Nanobody variants against the putative transcriptional regulator YedW

The target was the putative transcriptional regulatory protein YedW from Alteromonadales, possibly just one domain of it: MPNSFAFQHTTLEFKILVVEDDNLLNEQMSELLTAQGYAVTSCFDGDDALHLAVTQSFNLILLDVMLPGKDGLTMLNILRSCNNTPVIIVSAKHAEEERIKGLSAGADDYLAKPFNSQELLLRVDSVLRRAFKQDGKAPYVTNIEGLEVDSLHQQVSLHGAVVSFTPIEFGLLHILIKNQGQILLKPFLYQVVLNKRFSQYDRSLDMHMSRIRKKLNNAGWDGTRLQTVHGKGYCIK

The starting nanobody (VHH), numbered sequentially along the chain, was: QLQLVESGGGLVQAGGSMRLSCAASRNIIYAEMGWHRQAPGKQRELVAKISYVRTNYADSVKGRFTISRDNTKNTVYLQMNSLKVEDTAVYYCAAREYSSSPLYWGQGTQVTVSS

Every structure and outcome described here was computed, and none came from a binding measurement.

Step 1. Y30F+R54A weakened the modelled interaction. In the parent, Y30 of CDR1 lay against target K70, T74 and I78, while R54 of CDR2 hydrogen-bonded to target S81, N179 and Q182. Both mutations removed polar groups, but the variant could not be placed reliably on the target, and this step alone could not assign blame.

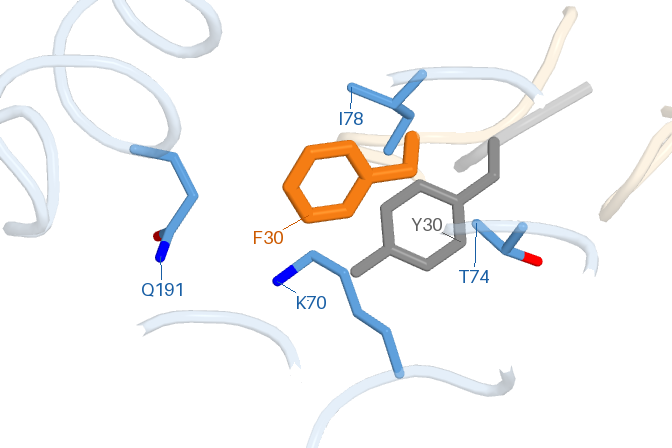
Y30F is shown with the old side chain in gray, the new one in orange, and target K70, T74, I78 and Q191 in blue. Each close-up shows one of several predicted models, with close polar atoms joined by dashes; a bond that most other predictions lack is treated as absent in the text.

Step 2. Y30I was expected to hurt binding. Isoleucine kept the position hydrophobic but replaced a flat, hydroxyl-tipped ring with a short branched chain. No dependable binding mode emerged, so a failure to match tyrosine's reach across target K70, T74 and I78 was only a plausible explanation.

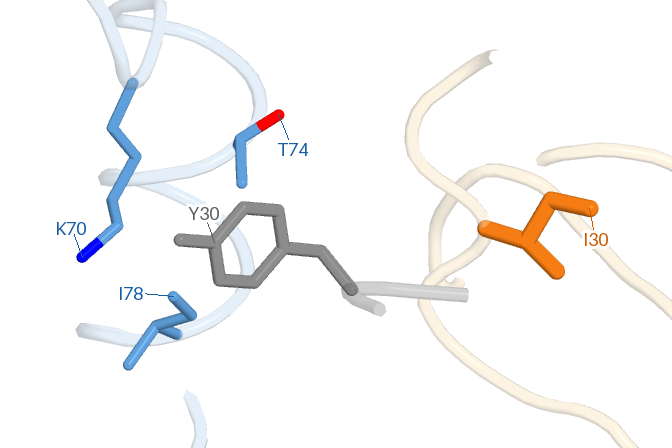
Y30I is laid onto the parent's pose beside target K70, T74 and I78.

Step 3. With Y52L+R54F, the modelled interaction got weaker. The parent's Y52, in CDR2, rested on target I78 and F188. The pair removed that ring and put a bulky nonpolar group in place of the hydrogen-bonding arginine. The resulting complex was too uncertain to show new contacts, and the two effects could not be separated.

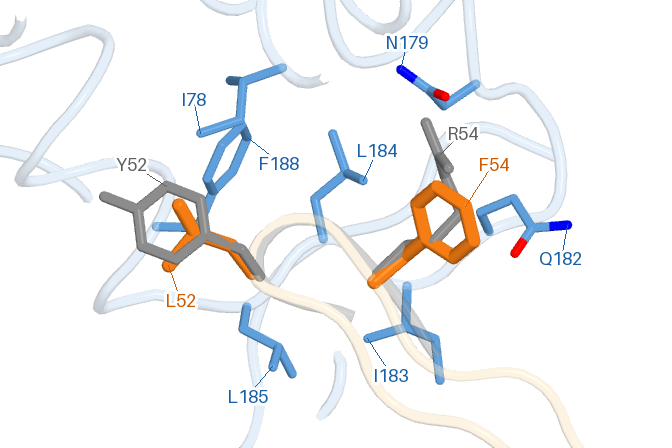
Y52L+R54F is shown with target I78, N179, Q182, I183, L184, L185 and F188.

Step 4. Y52F left predicted binding about the same, so the parent was retained. Phenylalanine kept the contacts with target I78 and F188 and also met P187 and Q191, for no net benefit. This suggested that the ring did the work on this largely hydrophobic patch and the hydroxyl was dispensable.

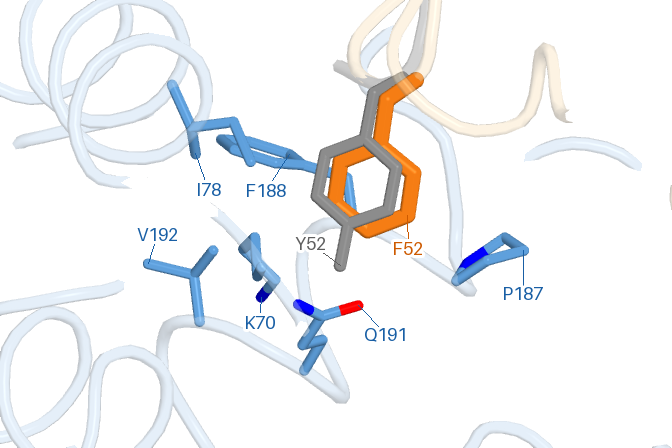
Y52F appears among target K70, I78, P187, F188, Q191 and V192.

Step 5. V53I made the modelled interaction weaker. In CDR2, V53 fitted against target S81 and F188 while its backbone hydrogen-bonded to that of target L185, a strand residue. The variant's placement was unreliable, but a backbone held so close may have left little room for even one more carbon.

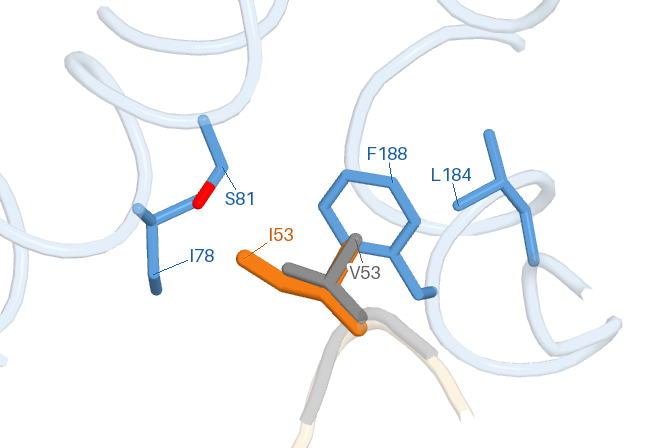
V53I is drawn with target I78, S81, L184 and F188.

Step 6. S100Y, in CDR3, was predicted to hurt. The serine had only grazed target S104, and the tyrosine variant gave no trustworthy arrangement. A large ring may have been hard to accommodate beside that helix, although the contacts did not establish this.

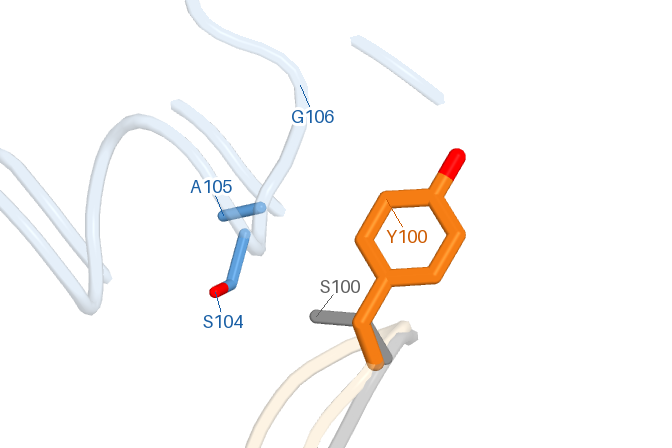
S100Y is shown near target S104, A105 and G106.

Step 7. Y30F on its own weakened the computed interaction. Only the hydroxyl was removed from the ring that had lain on target K70, T74 and I78, yet the nanobody no longer had a well-defined position. Unlike position 52, this site appeared to need tyrosine's polar tip, which would suit a surface containing lysine and threonine.

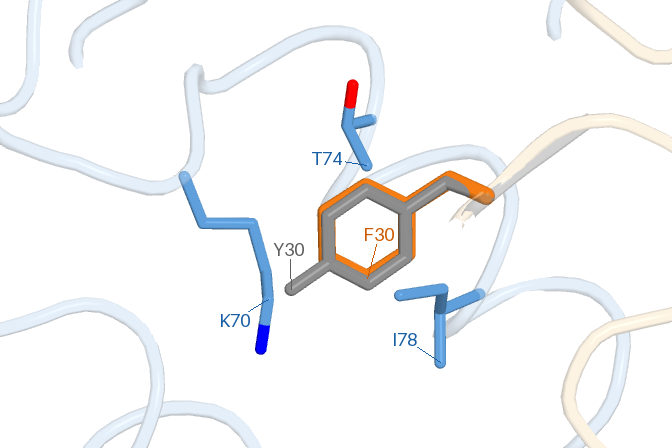
Y30F is overlaid on the parent's pose with target K70, T74 and I78.

Step 8. R54A alone made the modelled interaction much stronger, and this variant became the parent. Arginine's hydrogen bonds to target S81, N179 and Q182 gave way to a simple contact between alanine and target L184. Elsewhere, binder Y98 gained contact with target A105, while binder I50 drew back from target L185. Arginine is costly to desolvate and immobilize, so its bonds may not have paid their way, and a methyl group may have let CDR2 settle better. The result also pointed to Y30F as the liability in step 1.

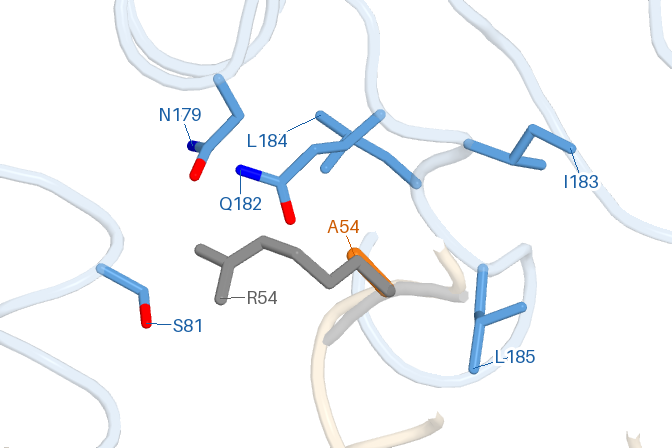
R54A is shown with target S81, N179, Q182, I183, L184 and L185.

Step 9. I50M was expected to hurt badly. By then I50, in CDR2, made only marginal contact with target L185, and the methionine variant had no credible binding mode. So small a contact did not explain so large a loss; the branched isoleucine may have helped to support the shape of CDR2.

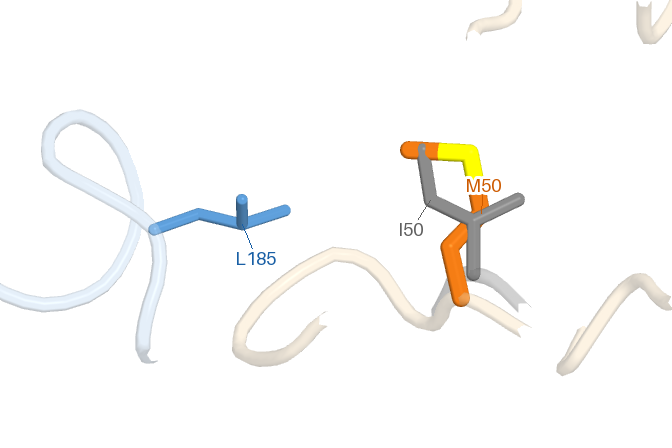
I50M is superimposed on the parent's pose next to target L185.

Step 10. Y57W made little difference to the modelled interaction and was not kept. In CDR2, Y57 only brushed target I183 and K232, whereas tryptophan rested against I183. Binder I50 also regained target L185, and binder T55 leaned on I183. As in step 4, extra contact did not translate into better predicted binding.

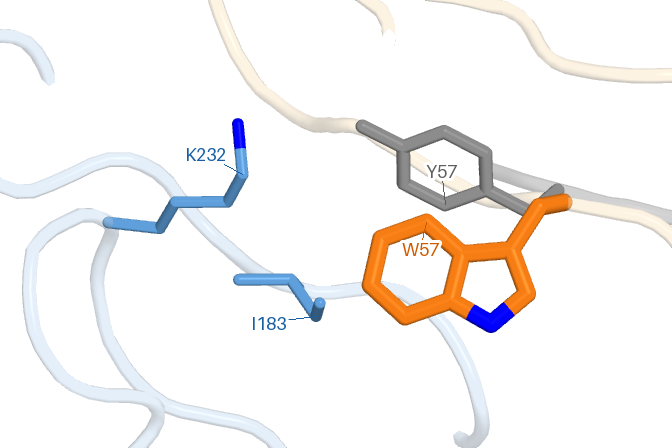
Y57W appears beside target I183 and K232.

Step 11. With V53E, the modelled interaction became far weaker. Valine had sat against target S81 and F188, next to its backbone bond with target L185. No reliable complex was obtained with glutamate, but burying a longer, charged side chain in that close-fitting spot was a likely cause.

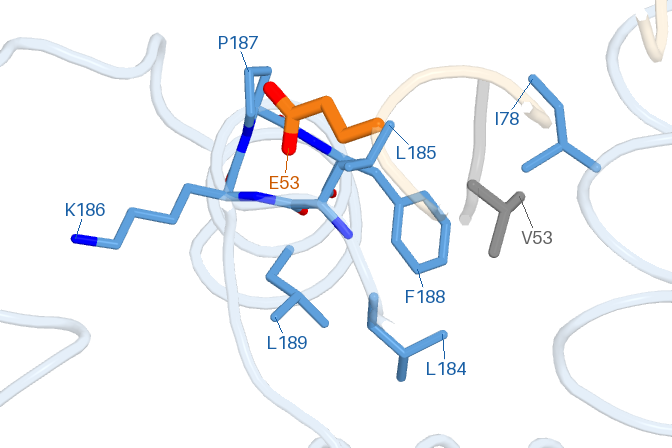
V53E is laid onto the parent's pose among target I78 and L184 through L189.

Step 12. Y30F+Y52F sharply weakened predicted binding. In this parent, Y30 hydrogen-bonded to target K70 as well as lying on K70, T74 and I78, and Y52 still met target I78 and F188. The variant's contacts could not be determined. Phenylalanine cannot make the K70 bond, and steps 4 and 7 made Y30F the likelier culprit, though both used the earlier parent.

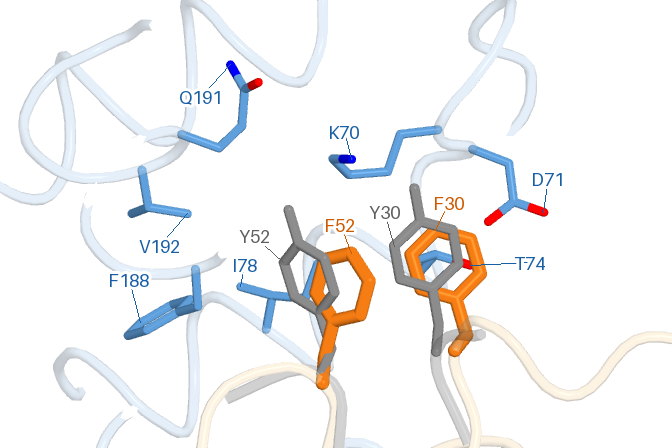
Y30F+Y52F is overlaid on the parent's pose with target K70, D71, T74, I78, F188, Q191 and V192.

Step 13. T55I strengthened the modelled interaction and was carried forward alongside R54A. T55, in CDR2, had made a main-chain hydrogen bond with target I183. Isoleucine preserved it and added packing against target I183 and L185. Both side chains are beta-branched and suit an extended backbone, so the gain probably came from presenting a fully nonpolar surface to these hydrophobic strand residues.

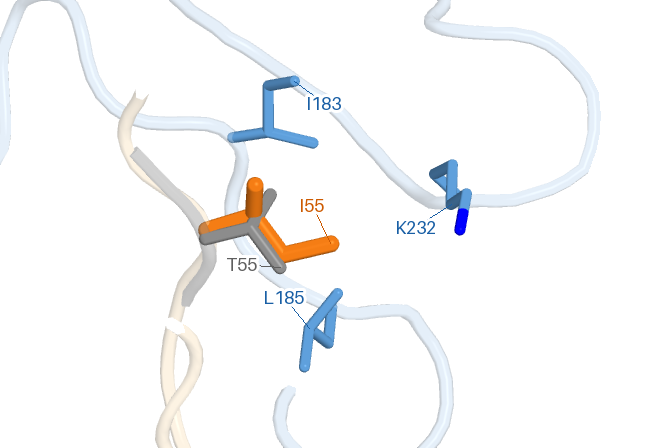
T55I is drawn with target I183, L185 and K232.

Step 14. I29E was predicted to be roughly neutral and was not adopted. Neither isoleucine nor glutamate made lasting contact with the target from this CDR1 position. That probably explained why a new charge was tolerated right next to the sensitive Y30.

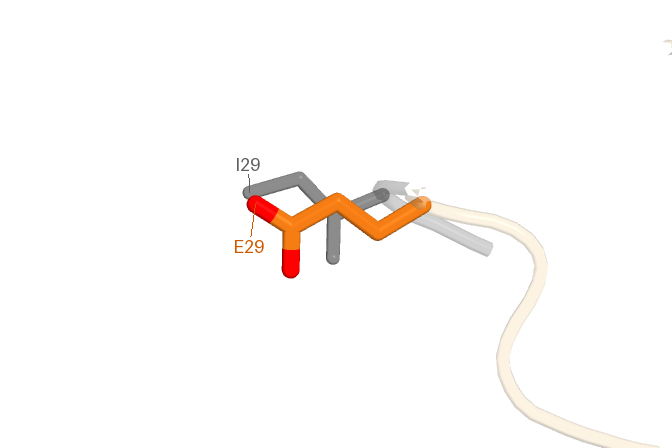
I29E is shown with no target residue close enough to draw.

Step 15. A31I+N56H was expected to help, and both mutations joined the parent. Position 31, in CDR1, had no persistent target contact before or after. In CDR2, N56 had rested on target Q182, while histidine only skimmed the loop residues G181 and Q182. The visible gain was in CDR3, where binder S100 settled against target S104 and formed a backbone-to-backbone hydrogen bond with it. An indirect shift in loop shape or seating was plausible, but neither mutation could be credited alone.

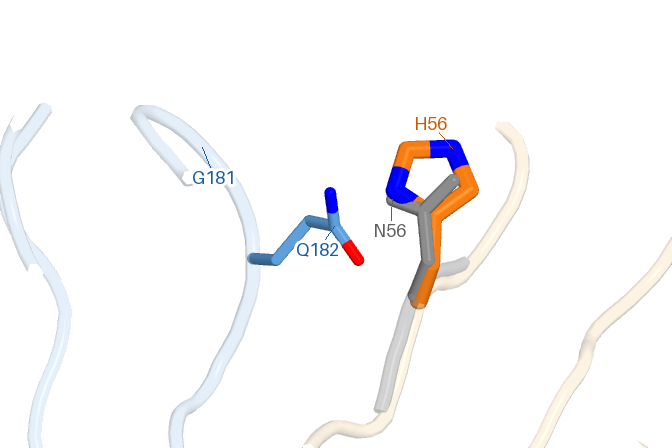
N56H is shown beside target G181 and Q182.

Step 16. Y52S left the modelled interaction much weaker, and the parent stood. Where tyrosine had covered target I78 and F188, serine scarcely reached L185 and F188. Binder A54 also lost its packing against target L184, as did binder I55 against target I183. Since phenylalanine had been tolerated here, the ring seemed both to fill this patch and to steady the neighboring CDR2 residues.

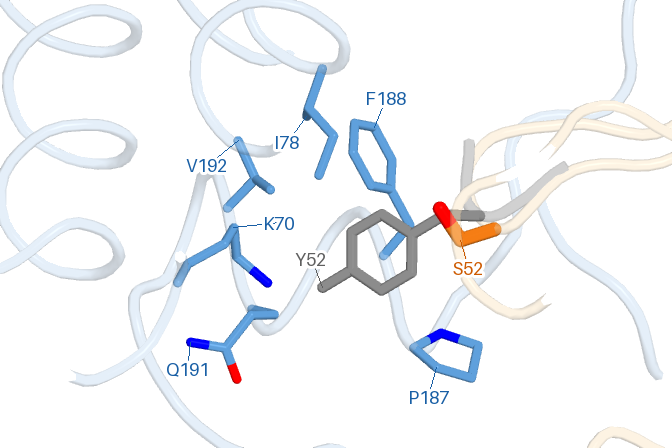
Y52S appears with target K70, I78, P187, F188, Q191 and V192.

The best design overall carried A31I+R54A+T55I+N56H, and its modelled interaction was much stronger than that of the start, with a confidently predicted interface. Its sequence was: QLQLVESGGGLVQAGGSMRLSCAASRNIIYIEMGWHRQAPGKQRELVAKISYVAIHYADSVKGRFTISRDNTKNTVYLQMNSLKVEDTAVYYCAAREYSSSPLYWGQGTQVTVSS

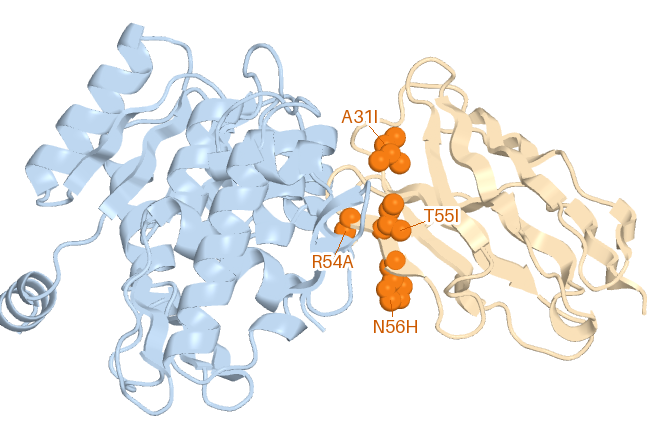
The whole final complex is shown with the target in pale blue, the binder in pale orange, and the side chains that differ from the start as orange spheres.

For this target, the predictions favored a CDR2 paired with the strand at target I183 to L185, through backbone hydrogen bonds from binder positions 53 and 55. The preferred side chains there were nonpolar and closely matched in size: valine at 53 against target S81 and F188, a small alanine at 54 against Q182 and L184, and isoleucine at 55 over I183 and L185.

Two binder rings supported that pairing, with different requirements. Position 30 favored tyrosine, hydrogen-bonded to target K70 and lying on T74 and I78, whereas position 52 accepted tyrosine or phenylalanine against target I78 and F188. CDR3 completed the interface. Binder Y98 contacted target L73, N77, K101, S104 and A105, binder E97 and S99 hydrogen-bonded to target N77, and the small, polar S100 bonded to target S104. Positions 97 to 99 were never varied, so their preferences remained open, and I31 and H56 were favored only as a pair.

The predictions argued against removing the hydroxyl at 30 or the ring at 52, adding bulk or a negative charge at 53, keeping arginine at 54, and introducing methionine at 50 or tyrosine at 100. Overall, they favored side chains that fitted around the backbone pairing over those that simply offered more hydrogen bonds or more surface.